# Minibinder design against F0F1 ATP synthase subunit delta

The target is F0F1 ATP synthase subunit delta from Mycoplasmopsis cynos.

Target sequence: MYQKSHASAYAVAIFDIVQEEKEDKFKKLQNEFELLKEIIDSNPEFIDYLKNDSISETTRLETIDLAFKDFDWIITNTLKVVTIRKAITYLKKIIIEYLKLSNRHLKVRYIQVVSRLSIIRKATWRYKIKITKNHT

Starting binder: QNANGNPYSLELELFVEADDPDSEQVREEGRELIETAQKVHNVYAAFGFSGDEIEEAIEKHLDALIRRFAAAQ

Structure prediction before any mutation:
Amino acid sequence: MYQKSHASAYAVAIFDIVQEEKEDKFKKLQNEFELLKEIIDSNPEFIDYLKNDSISETTRLETIDLAFKDFDWIITNTLKVVTIRKAITYLKKIIIEYLKLSNRHLKVRYIQVVSRLSIIRKATWRYKIKITKNHT
Amino acid sequence: QNANGNPYSLELELFVEADDPDSEQVREEGRELIETAQKVHNVYAAFGFSGDEIEEAIEKHLDALIRRFAAAQ
């Protein structure tokens, strides 16, 4: 069960990269890794695809770029690295460990903001979705 | 079944009722809803899910995000 040294090593490397970026990138990456985790939890087919050695590595990496084009490059790079290194089975654990590091970092920043500002806002959201099949 | 051949178009309408609808918080939340829907749409389409499955996936993630916004208030 515990592959802490492998998953933790990947998570620390990701965290270090994000630290070298802009500070506001932590919030973006936390949201994107949470979304990625939810997608793979709901759809193990995504992991099965990336593990499938009958599909060339080049094709699998191209699929990552196409499917995740709207995600930050750190997300797509993480997916590619674990695919190349045949470590895709650790992906969920890597995400969980990264989110632990990110949450601790963001909690410190949140405390600093609350100490300077008192903001209470209410917002209620609704939406309508329409999915249309393209004719061509 | 890749993103180059995404067979589905997404239209998303957002509605907000807020104390300050022009605040940076509301703008950021709206942007996050739009970006999440676009990301889920593209990922699921690239892996060959049907339009109904894409819609359900988007609804699931948007509902979760809206709940998270409400919990942060």
């Amino acid at each position: 069960m515990y592959q802490k040294s492998h998953a933790s090593a990947y998570a620390v490397a990701i965290f270090d990269i994000v630290q070298e970026e802009k500070e506001d990138k932590f919030k973006k990456l936390q949201n994107e890794f949470e979304l990625l985790k939810e997608i793979i939890d709901s759809n193990p087919e995504f992991i099965d695809y990336l593990k499938n050695d009958s599909i060339s590595e080049t094709t699998r990496l191209e699929t990552i770029d196409l499917a995740f084009k709207d995600f930050d490059w750190i997300i797509t790079n993480t997916l590619k690295v674990v695919t190349i290194r045949k470590a895709i089975t650790y992906l969920k654990k890597i995400i969980i460990e990264y989110l632990k590091l990110s949450n601790r970092h963001l909690k410190v920043r949140y405390i600093q903001v609350v100490s300077r500002l008192s903001i209470i806002r209410k917002a209620t959201w609704r939406y309508k979705i329409k999915i249309t099949k393209n004719h061509t | 079944q890749n993103a180059n051949g995404n067979p589905y178009s997404l239209e998303l309408e957002l509605f907000v009722e807020a104390d300050d609808p022009d605040s940076e918080q509301v703008r950021e939340e709206g942007r996050e809803l739009i970006e999440t829907a676009q990301k889920v749409h593209n990922v699921y389409a690239a892996f060959g899910f049907s339009g109904d499955e894409i819609e359900e996936a988007i609804e699931k993630h948007l509902d979760a995000l809206i709940r998270r916004f409400a919990a942060a208030q």

All structures here are models, and every effect on binding is predicted from them rather than measured.

## 1. E11T + Y44W

Binder E11, in strand 1, pairs its backbone with target K130 and lies against that lysine. Y44, in helix 1, touches target I39 and hydrogen-bonds to target N43.

The mutant is predicted to destabilize the complex, so the starting design remains the incumbent. No reliable binding arrangement emerges. Tryptophan is bulkier and lacks tyrosine's hydroxyl, while threonine gives up a charge complementary to K130; either could matter.

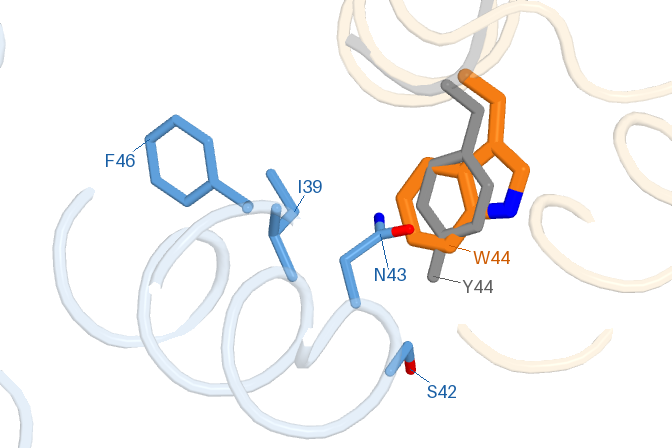
Y44W near target I39, S42, N43 and F46, with the old side chain in gray, the new one in orange and target residues in blue. Throughout, dashed lines are the polar contacts of just the one model drawn; the text goes by what most predictions agree on, which may be fewer bonds.

## 2. Y8D + F47L

Y8, in the binder's strand, rests on target I131 and K133. F47, in helix 1, reaches target F46, Y49, T63 and A67.

Computed binding is essentially unchanged, and neither mutation is kept. D8 retains both neighbors, whereas L47 holds only F46. Binder V43 gains target F71, and binder P7 and S9 lose hydrogen bonds to target N134. Neither aromatic ring appears essential, though opposing effects could cancel.

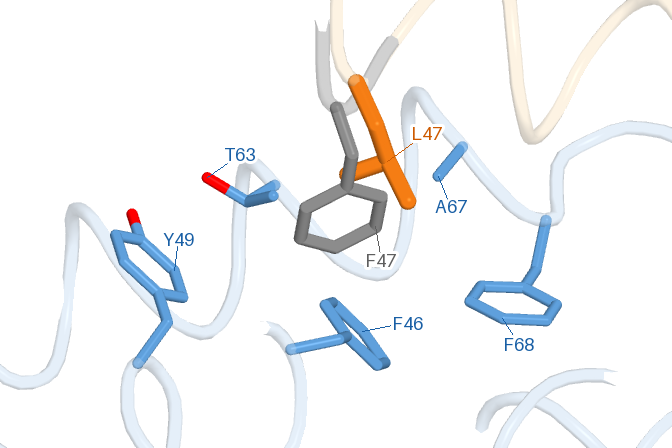
F47L beside target F46, Y49, T63 and A67.

## 3. D19S + E29I

Binder loop residue D19 makes a backbone hydrogen bond with target K122. E29, in helix 1, both touches and hydrogen-bonds to target W125.

This mutant scores level with the incumbent, which stays. S19 only grazes K122, and I29 keeps the W125 contact without the hydrogen bond. Nonpolar packing against the indole may compensate for that bond.

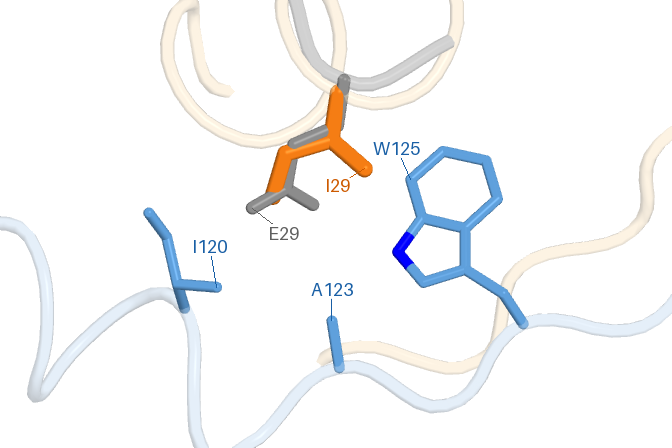
E29I with target I120, A123 and W125.

## 4. S9T + R68Y

Binder S9 pairs with the backbone of target T132 and hydrogen-bonds to target N134. R68, in helix 2, forms a salt bridge with target E34.

Computed binding goes up, and the pair becomes the incumbent. T9 keeps serine's bonds and adds a backbone hydrogen bond to N134, while Y68 loses the salt bridge and only brushes target K27. Threonine's preference for strands is a plausible explanation, but the mutations are not separated.

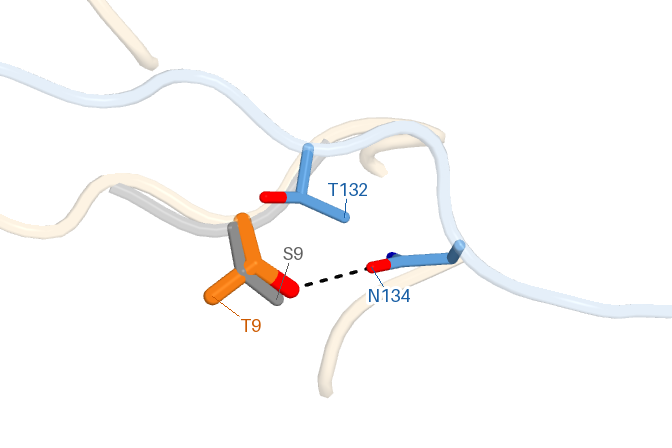
S9T next to target T132 and N134.

## 5. Q1R + E55A

The binder's terminal Q1 has no lasting target contact. E55, in helix 2, lies against target I129 and I131.

The mutant is expected to be a weaker binder and is dropped. R1 remains unengaged, A55 hardly reaches the isoleucines, and binder L10 also loses I129. Glutamate's methylene groups probably cover this hydrophobic patch in a way alanine cannot.

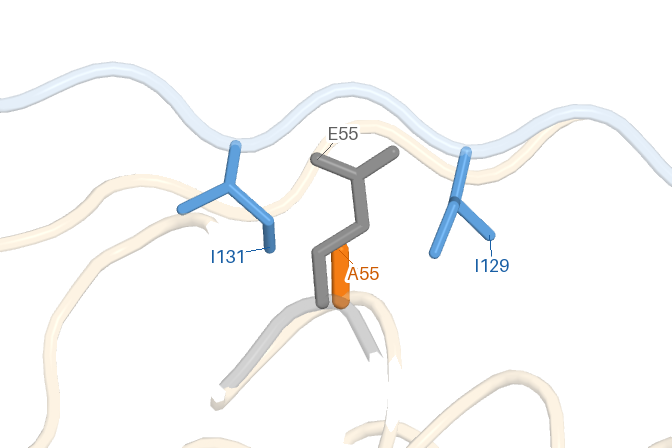
E55A opposite target I129 and I131.

## 6. Y8F + G51Y

Binder Y8 sits on target I131 and K133, and G51, in helix 2, makes marginal contact with I131.

The mutant scores far below the incumbent and yields no dependable docked model. Since position 8 earlier accepted aspartate, suspicion falls on G51Y: a large ring may not fit where glycine sits. That remains an inference.

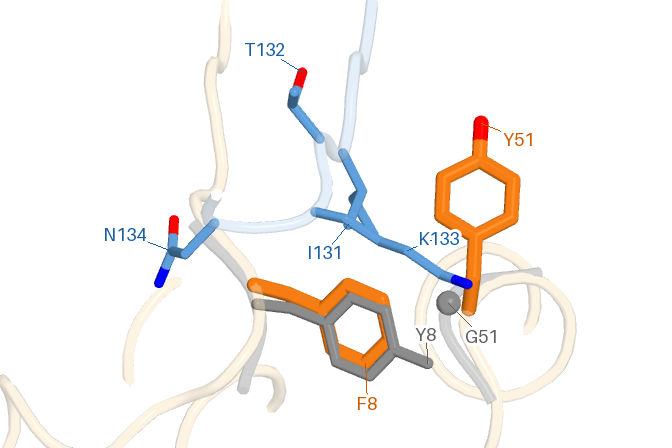
Y8F + G51Y with target I131, T132, K133 and N134.

## 7. G30R

G30, in binder helix 1, only just reaches target W125.

Arginine is predicted to stabilize the complex and is carried forward, with the credit belonging to this mutation alone. R30 now lies against W125. Its long chain and flat guanidinium suit an indole ring, and replacing glycine may also steady the helix.

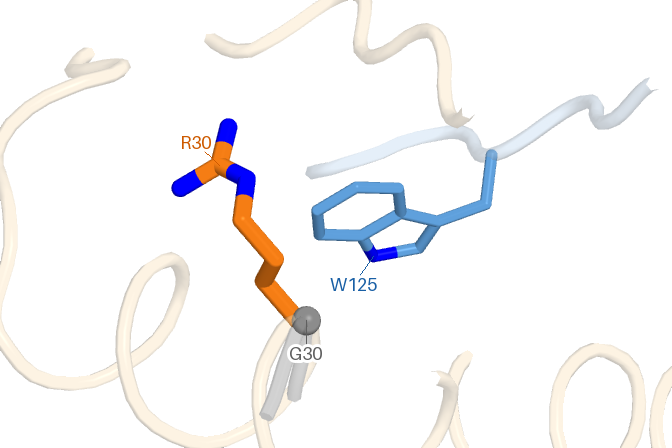
G30R beside target W125.

## 8. I58L + F69A

Both positions belong to binder helix 2. I58 contacts target I129, while F69 skims target W125.

Computed binding goes down sharply, and the incumbent stands. The mutant has no trustworthy placement on the target. Leucine's different branching may fit I129 poorly, or removing phenylalanine may hollow out the binder's own core.

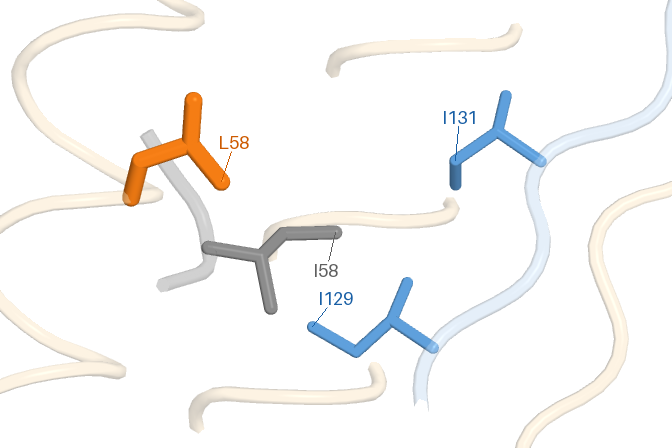
I58L, overlaid on the earlier design's pose, with target I129 and I131.

## 9. V26A + E29D + A72T

Binder V26 and E29 both contact target W125, with E29 also hydrogen-bonding to it. A72, in the binder's tail, lightly touches target I120.

Together these are expected to hurt, and none is retained. A26 largely withdraws from W125, D29 touches it without the hydrogen bond, and T72 finds no stable partner. Binder D19 and Q25 lose bonds to the backbone of target K122 and R121, respectively. Because mutant 3 tolerated losing E29's bond, thinner coverage of W125 is the likelier cause.

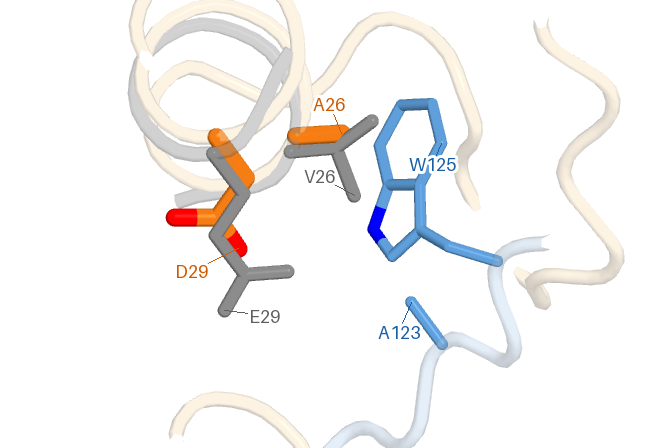
E29D + V26A near target A123 and W125.

## 10. H61Y

H61, in binder helix 2, nestles against target L35 and E38 and hydrogen-bonds to E38.

Tyrosine is predicted to destabilize the complex severely and is rejected. Without a credible bound model, the reason is uncertain. The longer side chain may crowd the target helix and fail to reproduce histidine's bond.

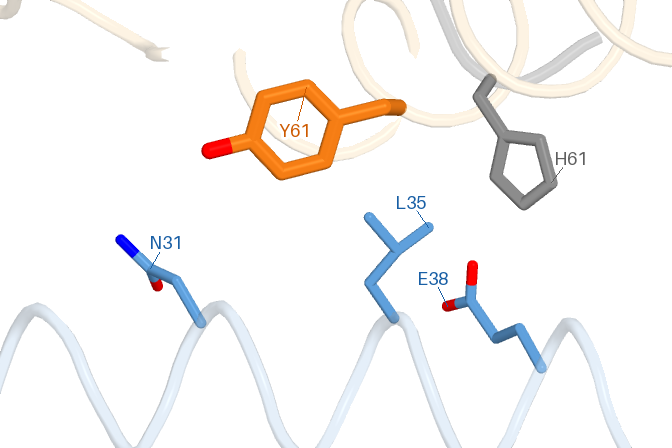
H61Y, placed on the earlier design's pose, with target N31, L35 and E38.

## 11. Q1M + Y68R

Neither binder Q1, at the terminus, nor Y68, in helix 2, holds a persistent target contact in the incumbent.

The mutant scores above the incumbent and replaces it. R68 restores the salt bridge to target E34, while M1 merely grazes target T136. The recovered charge pair is the more plausible contributor, which also suggests that S9T drove the gain in mutant 4.

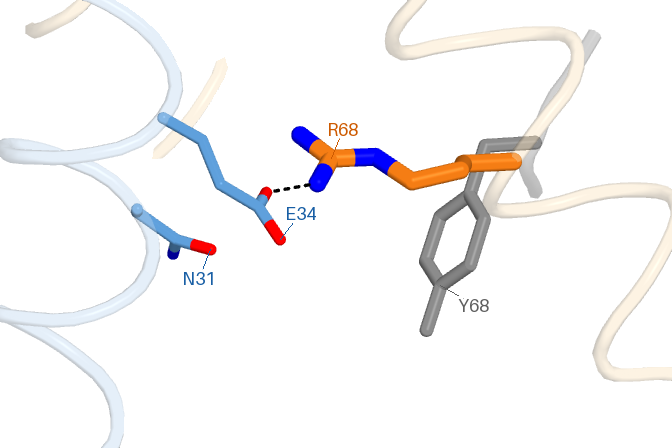
Y68R facing target N31 and E34.

## 12. E17D + E28Y + F47I

Binder E17 pairs its backbone with target T124. In helix 1, E28 has no regular partner, and F47 contacts target F46, T63 and A67.

This is expected to be a stronger binder, and all three mutations are carried forward. D17 keeps the pairing, I47 touches only F46, and Y28 newly rests on target K27 and hydrogen-bonds to target N31. Binder N42 gains bonds to the backbone of target L66 and A67, although some contacts elsewhere lapse, including binder L12 with target Y127. Y28's added surface and the smaller residue 47 may both improve the fit.

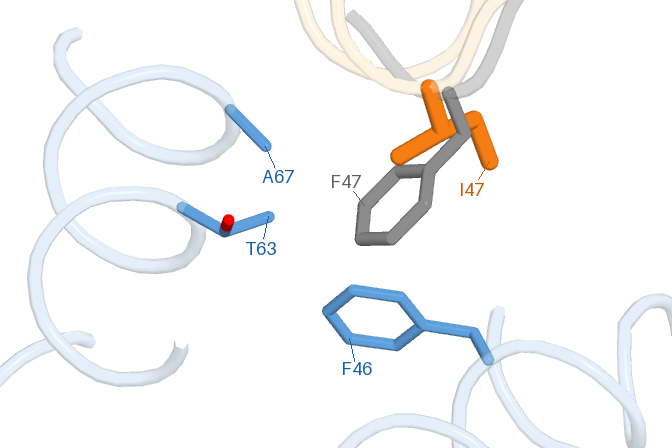
F47I with target F46, T63 and A67.

## 13. I58P + L65V

In binder helix 2, I58 lies on target I129, and L65 has slight contact with target N31.

The pair is expected to hurt greatly and is discarded. No convincing complex is modelled. Proline disrupts helical hydrogen bonding and valine is a poor helix former, so the binder's fold may suffer. Both replacements of I58 accompany large predicted losses, but neither is tested alone.

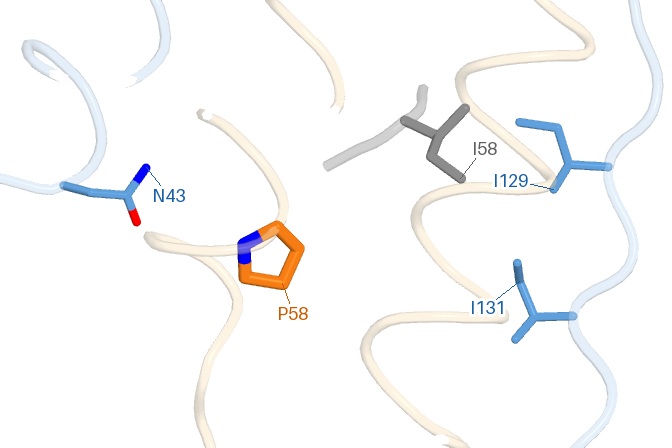
I58P, superimposed on the earlier design's pose, with target N43, I129 and I131.

## 14. T9S + R30G + I47F

These mutations restore starting residues. Binder T9 bonds to target T132 and N134, R30 contacts target W125, and I47 contacts target F46.

Computed binding drops steeply, so the incumbent is retained. S9 makes the same bonds as T9, G30 all but loses W125, and F47 extends to target Y49 and T63. The loss of R30 fits mutant 7, but the contacts do not fully explain so large a fall. F47's wider reach does not rescue it.

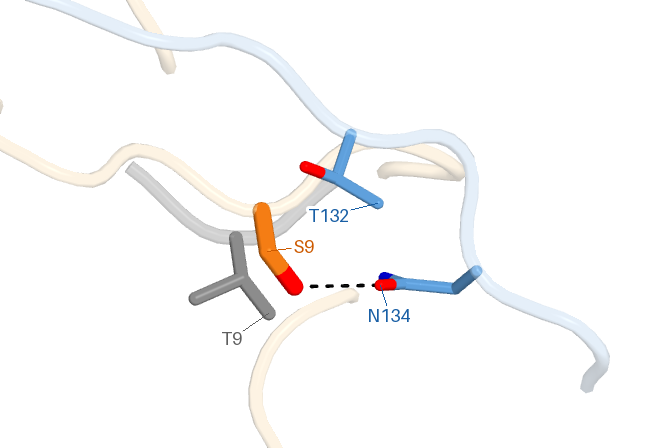
T9S alongside target T132 and N134.

## 15. N6V + P7N + K39D

Binder loop residues N6 and P7 make backbone hydrogen bonds to target N134. K39, in helix 1, touches target E32, L35, D70 and F71, forming a salt bridge with E32.

The mutant falls far below the incumbent in predicted binding and is set aside. Its position on the target is unresolved. Aspartate between target E32 and D70 would turn attraction into repulsion, although the altered loop could contribute too.

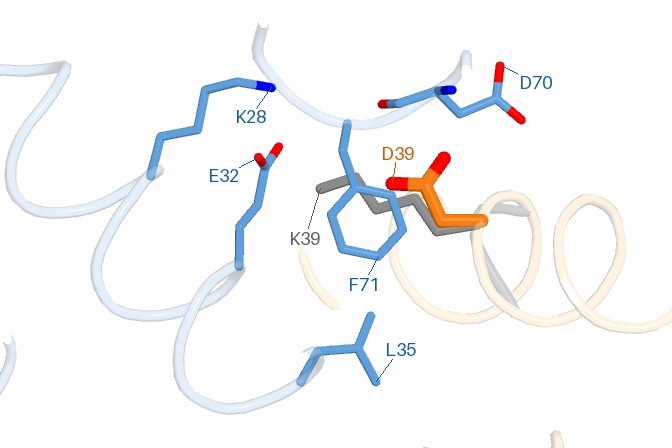
K39D, mapped onto the earlier design's pose, with target E32, L35, D70 and F71.

## 16. E11K + Q73E

Binder E11 pairs with the backbone of target K130 and lies against that residue. Terminal Q73 grazes target K122.

Computed binding holds steady, and the incumbent stays. K11 preserves the backbone pairing but loses the packing, while E73 only brushes target V114 and K122. Charge at position 11 seems secondary, which points toward Y44W as the problem in mutant 1.

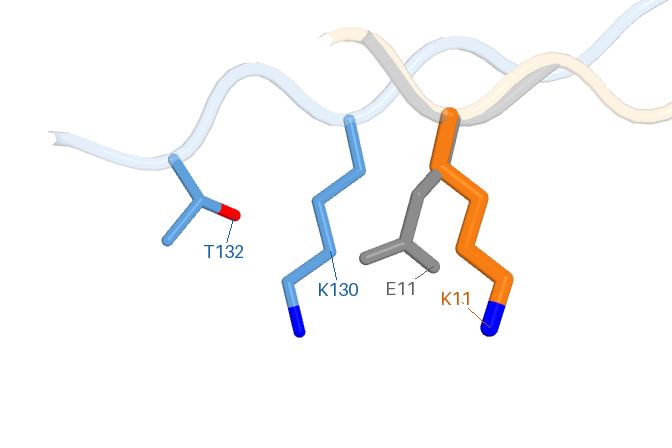
E11K near target K130 and T132.

## Final design

The best design is mutant 12, carrying Q1M + S9T + E17D + E28Y + G30R + F47I relative to the start. It is predicted to bind far better than the starting design, and its interface is modelled with confidence.

Final sequence: MNANGNPYTLELELFVDADDPDSEQVRYERRELIETAQKVHNVYAAIGFSGDEIEEAIEKHLDALIRRFAAAQ

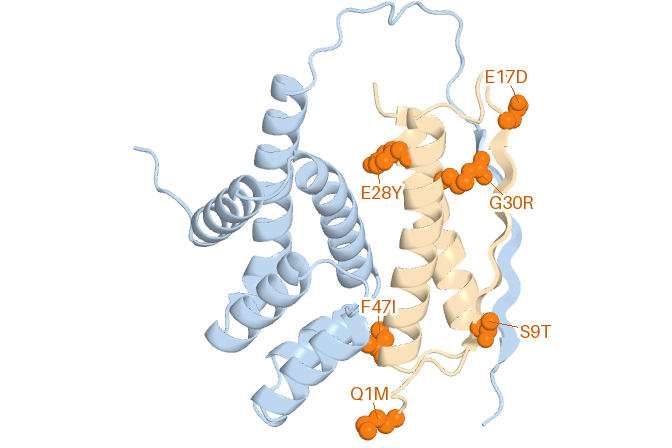
The final complex, with the target in pale blue, the binder in pale orange and side chains that differ from the start as orange spheres.

## What this target wants

The predictions favor a binder strand that pairs with target T124 to T132 through binder positions 9, 11, 13, 15 and 17. Threonine appears to suit position 9. Target W125 is best surrounded by substantial side chains: binder L14, V16, V26, E29, L33, I66 and R30, the only individually demonstrated predicted gain. Binder E55 and I58 cover target I131 and I129.

Along the target's helices, the models favor positive residues at binder 39 and 68, facing target E32 and E34 or E38, and histidine at 61. Tyrosines at binder 28 and 44 supply packing and hydrogen bonds to target N31 and N43, while an aliphatic residue suffices at 47.

The clearest mutation to avoid is H61Y. Evidence from combined mutations also argues against bulk at 51, tryptophan at 44, an acid at 39, replacing I58, and trimming positions 26, 55 or 69 to alanine.